Side-chain replacements in a nanobody designed against UPF0235 protein CM15mP3_10440

A loop histidine, just ahead of a short strand and near a group of nonpolar helix residues, marked the site studied on the target, UPF0235 protein CM15mP3_10440 from Candidatus Poseidoniales. All structures and outcomes described here were computed, and none was measured in an assay.

Target sequence: MEFYDCLQNTLSGAILIAVHVTPGAKHSGILGYDRWTKNLRIAVRAQAEGGKANNAVIHVLAELLNVAKSNLEITAGQRTRSKKIMISDCDIQLIKKALDRILS

Starting nanobody (VHH) sequence: QVQLQESGGGLVQSGGSLRLSCAASRNSPIFMLMGWYRQAPGNQRELVASIEFLGDTEYVDSVKGRFTISRDIAENTVYLQMNSLNPEDTAVYYCKGDRSILIREESYWGKGTQVTVSS

Computed backbone of the complex, before any changes:
Amino acid sequence: MEFYDCLQNTLSGAILIAVHVTPGAKHSGILGYDRWTKNLRIAVRAQAEGGKANNAVIHVLAELLNVAKSNLEITAGQRTRSKKIMISDCDIQLIKKALDRILS
Amino acid sequence: QVQLQESGGGLVQSGGSLRLSCAASRNSPIFMLMGWYRQAPGNQRELVASIEFLGDTEYVDSVKGRFTISRDIAENTVYLQMNSLNPEDTAVYYCKGDRSILIREESYWGKGTQVTVSS
Repeated sequence: MEFYDCLQNTLSGAILIAVHVTPGAKHSGILGYDRWTKNLRIAVRAQAEGGKANNAVIHVLAELLNVAKSNLEITAGQRTRSKKIMISDCDIQLIKKALDRILS
Repeated sequence: QVQLQESGGGLVQSGGSLRLSCAASRNSPIFMLMGWYRQAPGNQRELVASIEFLGDTEYVDSVKGRFTISRDIAENTVYLQMNSLNPEDTAVYYCKGDRSILIREESYWGKGTQVTVSS
């Protein structure tokens, strides 16, 4: 599936997911996949300031992937809408299955 | 094809309780917003309760405190616990699922389940 290109394996065995975040939305959830930037598009109700949107993005991904929030960490783009998020202790096939249910 | 199937309707006496369930078919996407609507004869279909992906809920005023919407994302199922029912709650109850909250308004409806509250 083309949208799997938002995922990247790391040497440590963790997985990176590329996302684009729209803060201040009416509803939180997955907006879709951007094939040009290879980002999963996420909307959150939280505003951008004070790390609130970052916390909300982690919550969306934890629910989508059925993983603990502690297994998710923003590793790039802390202050920007385009972010890289590390997923620890999760099988990439489970992540792909979750994306299939949203984007297929 | 995406299909939503309601269950749990029936006849109940005033003051009673019912629990409605709505299951999405096996190949359905995960919905970003799900809700329950109802329609009594001669009336327009109205929102009863909705729940978004992260669990935030909304209720019409007439059911607040009596009805509770919940969902199981993994099972792609939404529930409506209806307590303290009165005859004015009598209607066909419909499940709705929305796949996208912004770009594509793909909405899916169940066939409905009858709820009848006797005095």

Residues are numbered sequentially along each chain, not by an antibody scheme. Every replacement was made in the binder, on the best design so far, and was carried forward only where stated.

The p.Phe53Trp + p.Arg99Met design was predicted to bind less tightly than the starting nanobody. Binder Phe53, in CDR2, had rested against target Val60, Glu63 and Leu64, while binder Arg99, in CDR3, had hydrogen-bonded to the backbone of target Ile102 and Ser104. The variant could not be placed reliably on the target. Tryptophan may have crowded the helix, and methionine cannot donate arginine's hydrogen bonds, but the effects were not separable.

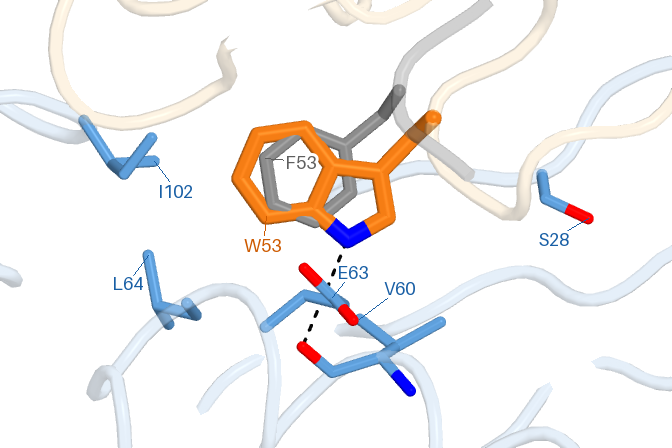
The p.Phe53Trp replacement, with the old side chain gray, the new one orange, and target residues including Val60, Glu63 and Leu64 blue. Throughout, dashed lines are the polar contacts of just the one model drawn; the discussion ignores those that don't recur across predictions.

Predicted binding by the p.Glu106Phe design resembled that of the starting nanobody. Neither glutamate nor phenylalanine at this CDR3 position made lasting contact with the target, which probably explains why exchanging a charge for an aromatic ring mattered so little.

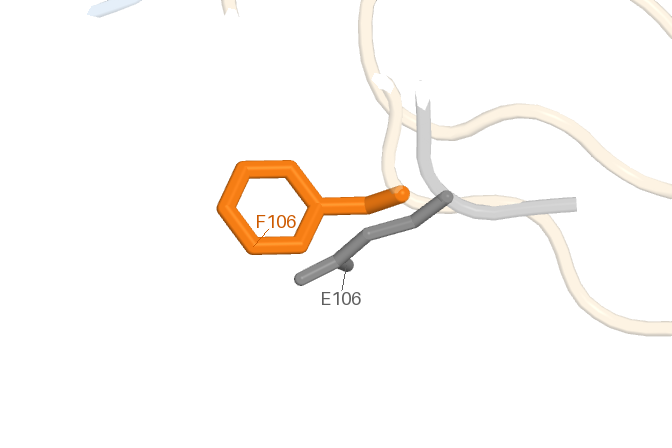
The p.Glu106Phe replacement, with no target residue near enough to be drawn.

With p.Asp56Glu, predicted affinity was retained. Binder Asp56, in CDR2, had formed a salt bridge with target Arg45, whereas the longer glutamate only grazed it. Binder Phe53 also lost contact with target Val60. The unchanged outcome suggested that this salt bridge was not essential.

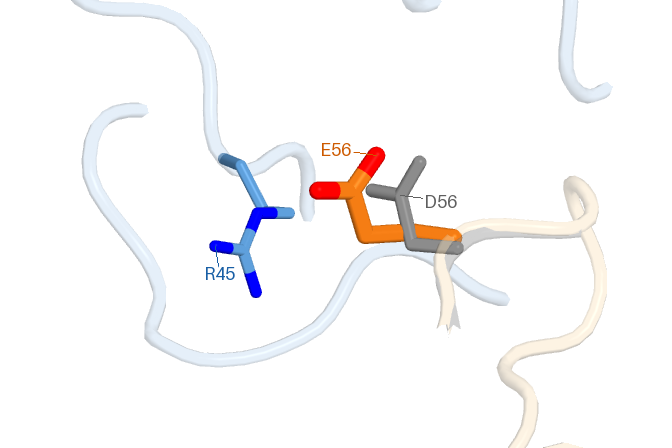
The p.Asp56Glu replacement beside target Arg45.

Where p.Leu54Tyr was made, predicted affinity fell. Binder Leu54, in CDR2, had nestled among target Ser28, His59, Val60 and Glu63. No dependable binding arrangement emerged with tyrosine, whose long, rigid side chain may not have fitted between the target's loop and helix.

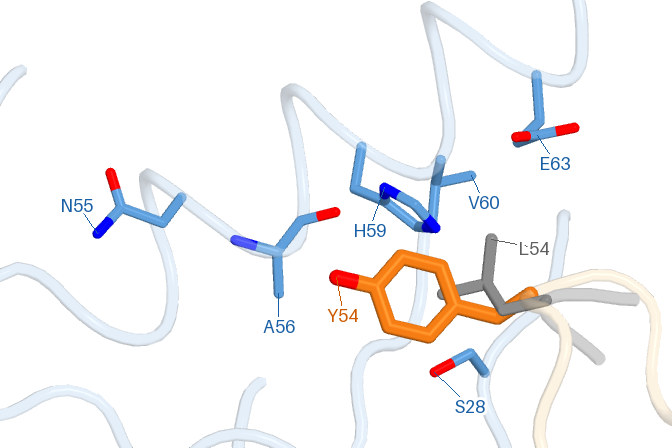
The p.Leu54Tyr replacement with target Ser28, His59, Val60 and Glu63.

The p.Leu54Trp design was expected to bind less tightly than the starting nanobody. The leucine's contacts with the target loop and helix gave way to an uncertain complex. Together with the tyrosine result, this suggested that binder position 54 had little room for a large aromatic group.

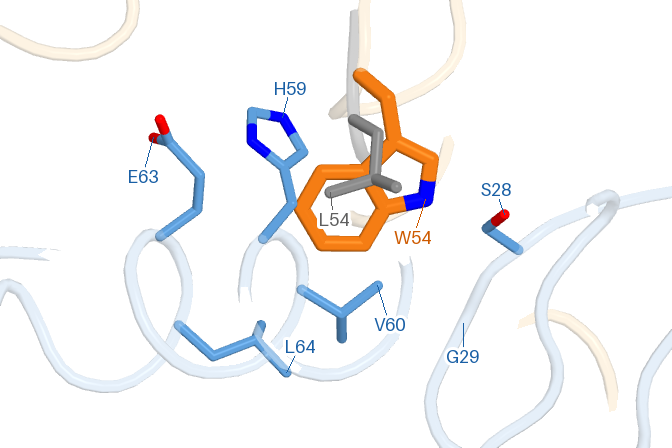
The p.Leu54Trp replacement near target Ser28, His59, Val60, Glu63 and Leu64.

Modelled binding by the p.Phe53Arg design trailed that of the starting nanobody. Arginine might in principle have paired with target Glu63, but no reliable complex was obtained. Phenylalanine had also covered target Val60 and Leu64, and a charged group was probably a poor partner for that nonpolar surface.

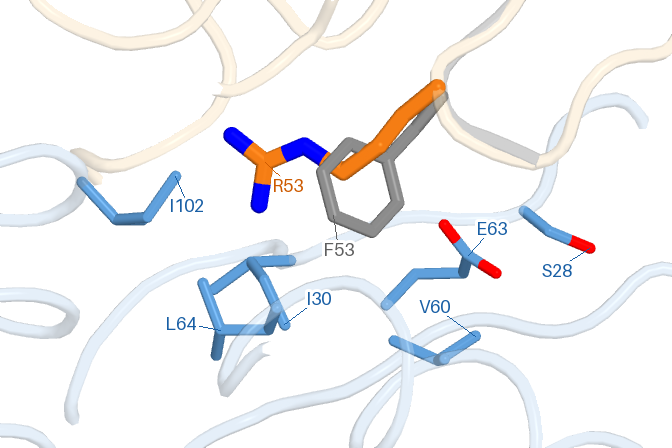
The p.Phe53Arg variant laid onto the earlier design's pose, with target Val60, Glu63 and Leu64.

For p.Leu54Ala, computed affinity stayed about level with that of the starting nanobody. Alanine gave up the leucine's side-chain packing but made a backbone hydrogen bond to target His59, and binder Met32, in CDR1, gained contact with target Ile102. These gains may have offset the loss, and a large side chain appeared unnecessary here.

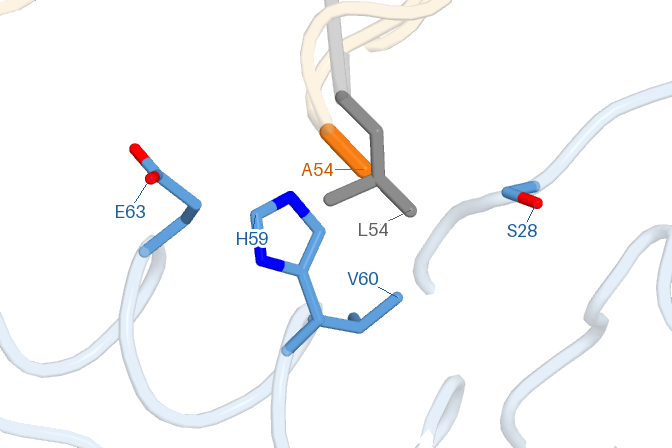
The p.Leu54Ala replacement among target Ser28, His59, Val60 and Glu63.

Where p.Pro29Gly was introduced, predicted affinity declined. Binder Pro29, in CDR1, had only brushed target Arg101, so lost contact hardly explained why the variant had no well-defined position on the target. Proline restricts a backbone and glycine frees it. The change may therefore have loosened the loop that held binder Ile30 in a backbone hydrogen bond with target Arg101.

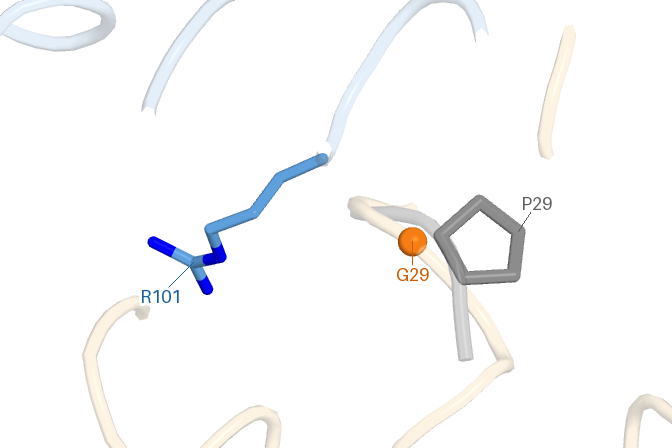
The p.Pro29Gly replacement beside target Arg101.

The p.Phe53Leu + p.Leu54His design was predicted to bind less tightly than the starting nanobody. Both original CDR2 residues had leaned on the target helix at Val60 and Glu63, and their successors' contacts could not be assigned with confidence. A poor fit for histidine would agree with the other rings tried at position 54, although the leucine at position 53 could also have contributed.

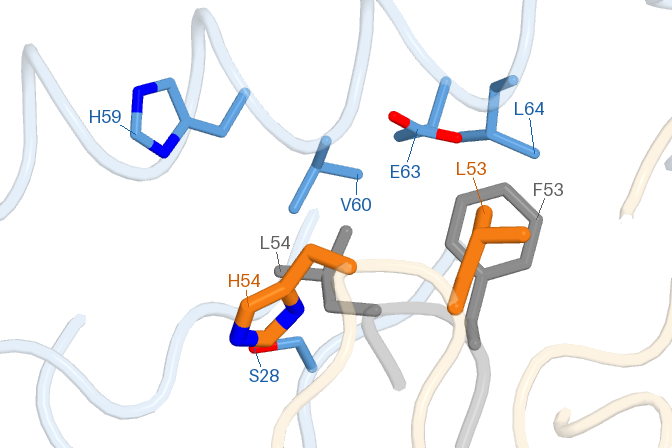
The p.Phe53Leu + p.Leu54His replacements with target Ser28, His59, Val60, Glu63 and Leu64.

Computed binding by the p.Phe53Met + p.Arg99Trp design fell short of that of the starting nanobody. A flexible chain replaced the ring facing target Val60, Glu63 and Leu64, and a bulky indole replaced the arginine that had reached the backbone of target Ile102 and Ser104. The resulting complex was uncertain, and neither replacement could be singled out as the cause.

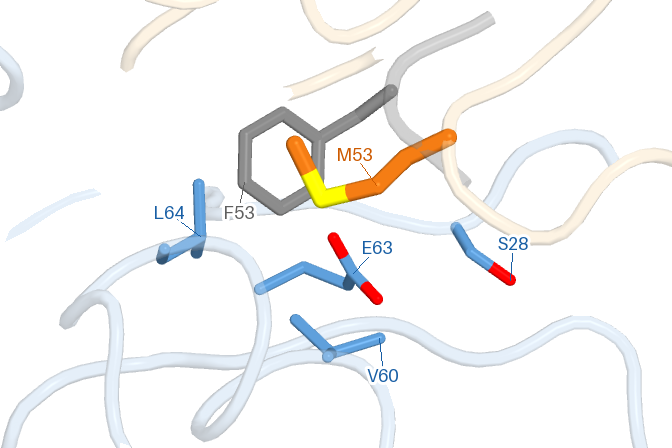
The p.Phe53Met replacement near target Ser28, Val60, Glu63 and Leu64.

With p.Glu52Lys, predicted affinity diminished relative to the starting nanobody. Binder Glu52, in CDR2, had hydrogen-bonded to target His27 and the backbone of target Ser28, and had formed a salt bridge with target Arg45. The lysine variant found no convincing placement, plausibly because its positive side chain could not accept hydrogen bonds and would be repelled by that arginine.

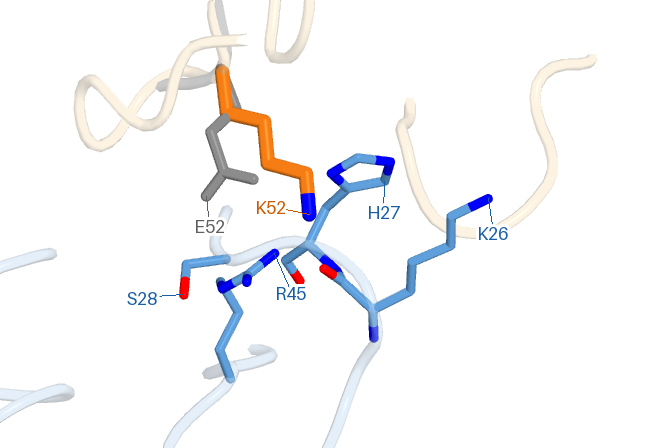
The p.Glu52Lys variant laid onto the earlier design's pose, with target Lys26, His27, Ser28 and Arg45.

Where p.Leu102Ile was made, modelled affinity was preserved, and the starting nanobody remained the best design so far. Both isomers at this CDR3 position lay against target Leu31, suggesting that this nonpolar contact tolerated a change in branching.

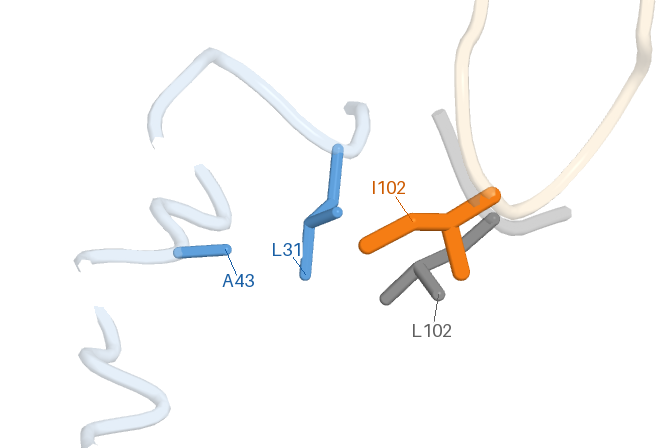
The p.Leu102Ile replacement with target Leu31 and Ala43.

The p.Leu54Val + p.Ser100Pro design was predicted to bind more tightly than the starting nanobody, and both replacements were carried forward. In CDR2, valine kept only target Val60 from among the leucine's partners, and binder Phe53 lost its own contact with that residue. In CDR3, serine had skimmed target Leu31, and proline lightly touched target Ile30 as well. Elsewhere, binder Met32 gained packing against target Ile102, binder Leu33 met target His27, and binder Leu102 formed a backbone-to-backbone hydrogen bond with target Leu31. A smaller CDR2 residue and a stiffer CDR3 may have seated the binder better along the target strand, but neither replacement was tested alone.

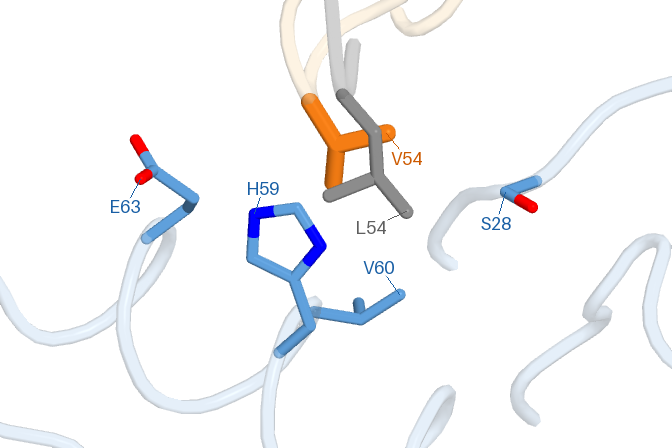
The p.Leu54Val replacement among target Ser28, His59, Val60 and Glu63.

Predicted binding by the p.Phe53Val design surpassed that of the best design so far, and the valine was kept. Phenylalanine had contacted target Glu63 and Leu64. Valine retained only Leu64, which binder Met32 now also reached, while binder Arg99 lost its hydrogen bond to the backbone of target Ile102. A compact nonpolar residue may have left room for the methionine to share the helix surface.

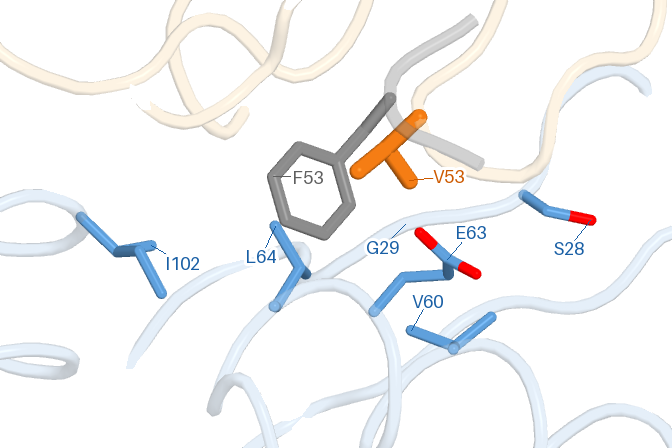
The p.Phe53Val replacement near target Val60, Glu63, Leu64 and Ile102.

With p.Leu33Val + p.Pro100Thr, computed affinity was greatly diminished versus the best design so far. Binder Leu33, in CDR1, had lain against target His27, but the shorter valine made no persistent contact. Binder Pro100 had by now settled against target Ile30 and Leu31, which threonine scarcely reached. Packing was also lost between binder Ile101 and target Leu31, and between binder Ile103 and target Leu103. The lost histidine contact, a looser CDR3, or both could have been responsible.

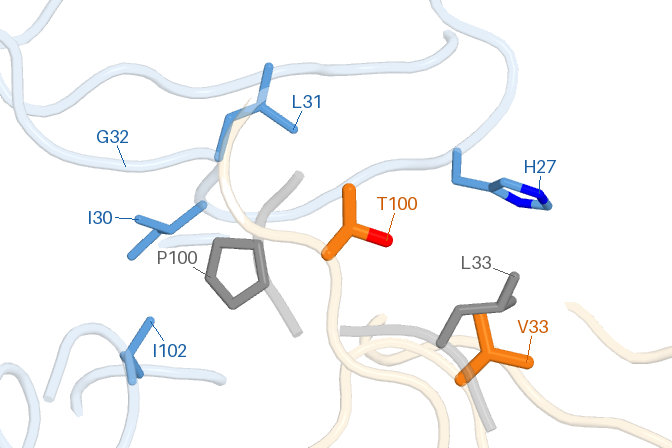
The p.Leu33Val + p.Pro100Thr replacements with target His27, Ile30 and Leu31.

Where p.Glu52Asp was made, predicted affinity climbed sharply, giving a new best design so far. Aspartate kept the hydrogen bond to the backbone of target Ser28 but gave up the glutamate's contacts with target His27 and its salt bridge with target Arg45. Binder Val53 gained contact with target Val60, and binder Arg99 regained its bond to the backbone of target Ile102. The shorter acid may have allowed a closer fit, although the contacts alone did not explain so large a gain.

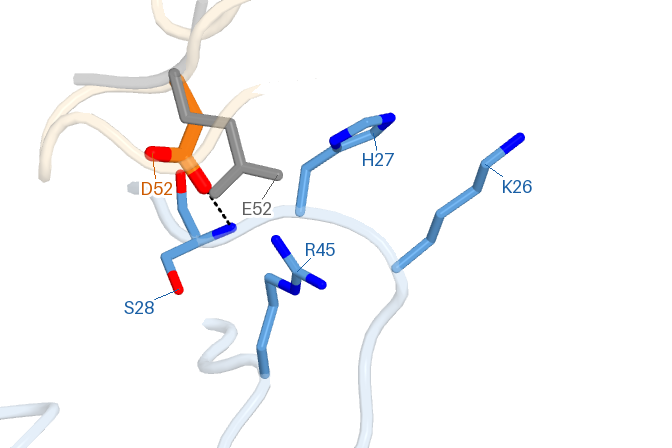
The p.Glu52Asp replacement beside target Lys26, His27, Ser28 and Arg45.

The p.Leu33Tyr design was expected to bind less tightly than the best design so far. Tyrosine, like leucine, rested on target His27, so the contacts offered no clear explanation. Its larger, more polar side chain may have suited the space less well.

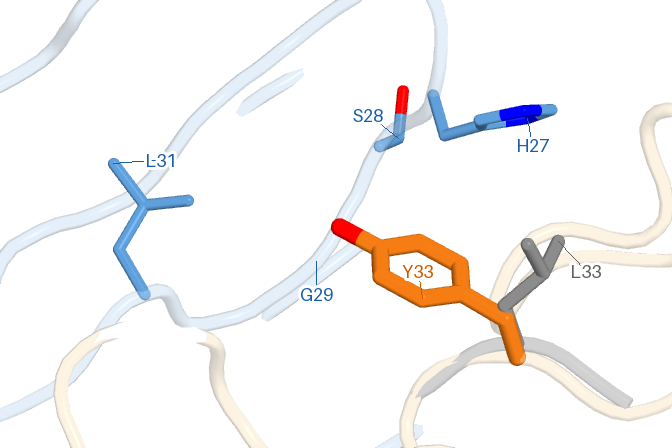
The p.Leu33Tyr replacement with target His27, Ser28, Gly29 and Leu31.

Modelled binding by the p.Pro29Ile design trailed far behind that of the best design so far. The proline had made only glancing contact with target Arg101, yet the isoleucine variant could not be positioned with any certainty. Because both glycine and a bulky nonpolar residue fared worse, proline's value probably lay in shaping CDR1.

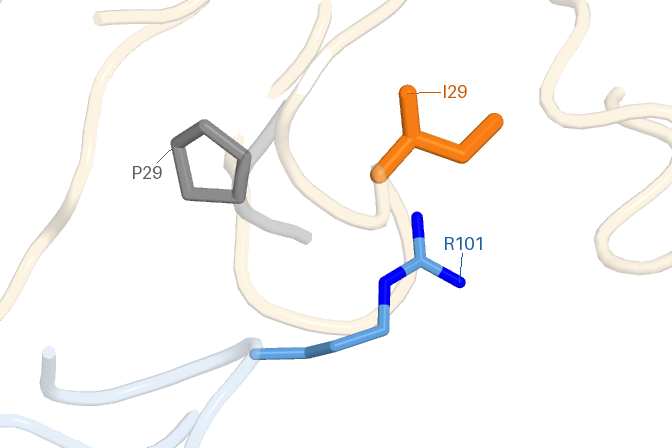
The p.Pro29Ile variant laid onto the earlier design's pose, with target Arg101.

The best design overall carried p.Glu52Asp + p.Phe53Val + p.Leu54Val + p.Ser100Pro. Its predicted binding was far better than that of the starting nanobody, and its interface was modelled with confidence.

Final sequence: QVQLQESGGGLVQSGGSLRLSCAASRNSPIFMLMGWYRQAPGNQRELVASIDVVGDTEYVDSVKGRFTISRDIAENTVYLQMNSLNPEDTAVYYCKGDRPILIREESYWGKGTQVTVSS

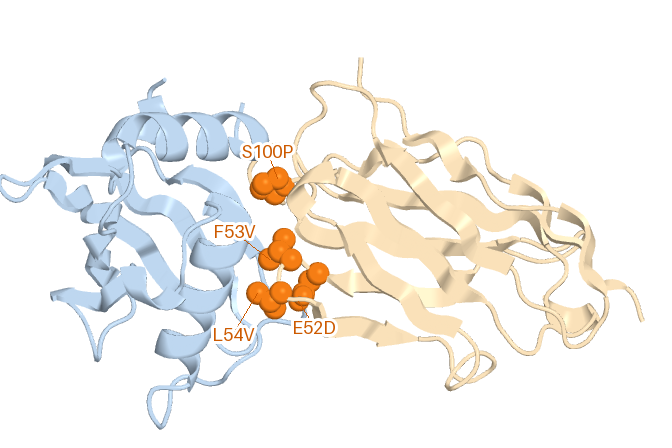
The whole final complex, with the target pale blue, the binder pale orange, and side chains that differ from the start as orange spheres.

The predictions favored a binder with compact side chains in CDR2: a short acid at position 52 to bond with the backbone of target Ser28, and small nonpolar residues at 53 and 54 to cover target His59, Val60 and Leu64. Binder Asp56 paired with target Arg45, although glutamate served about as well when tried. In CDR1, they favored proline at 29 and leucine at 33, the latter against target His27. Binder Ile30 and Met32 were never varied, but the first held target Arg101 and the second spanned target Gly29, Ile30, Leu64 and Ile102.

In CDR3, the favored design set nonpolar binder Pro100, Ile101 and Leu102 around target Leu31, supported by backbone hydrogen bonds. Binder Arg99 bonded to the target's C-terminal backbone, and binder Ile103 met target Leu103. The predictions argued against a positive charge at binder position 52 or 53, large aromatic residues at 54, tyrosine at 33, and loss of Pro29. Replacing binder Arg99 or Pro100 also accompanied weaker predicted binding, though only ever in combination with another change.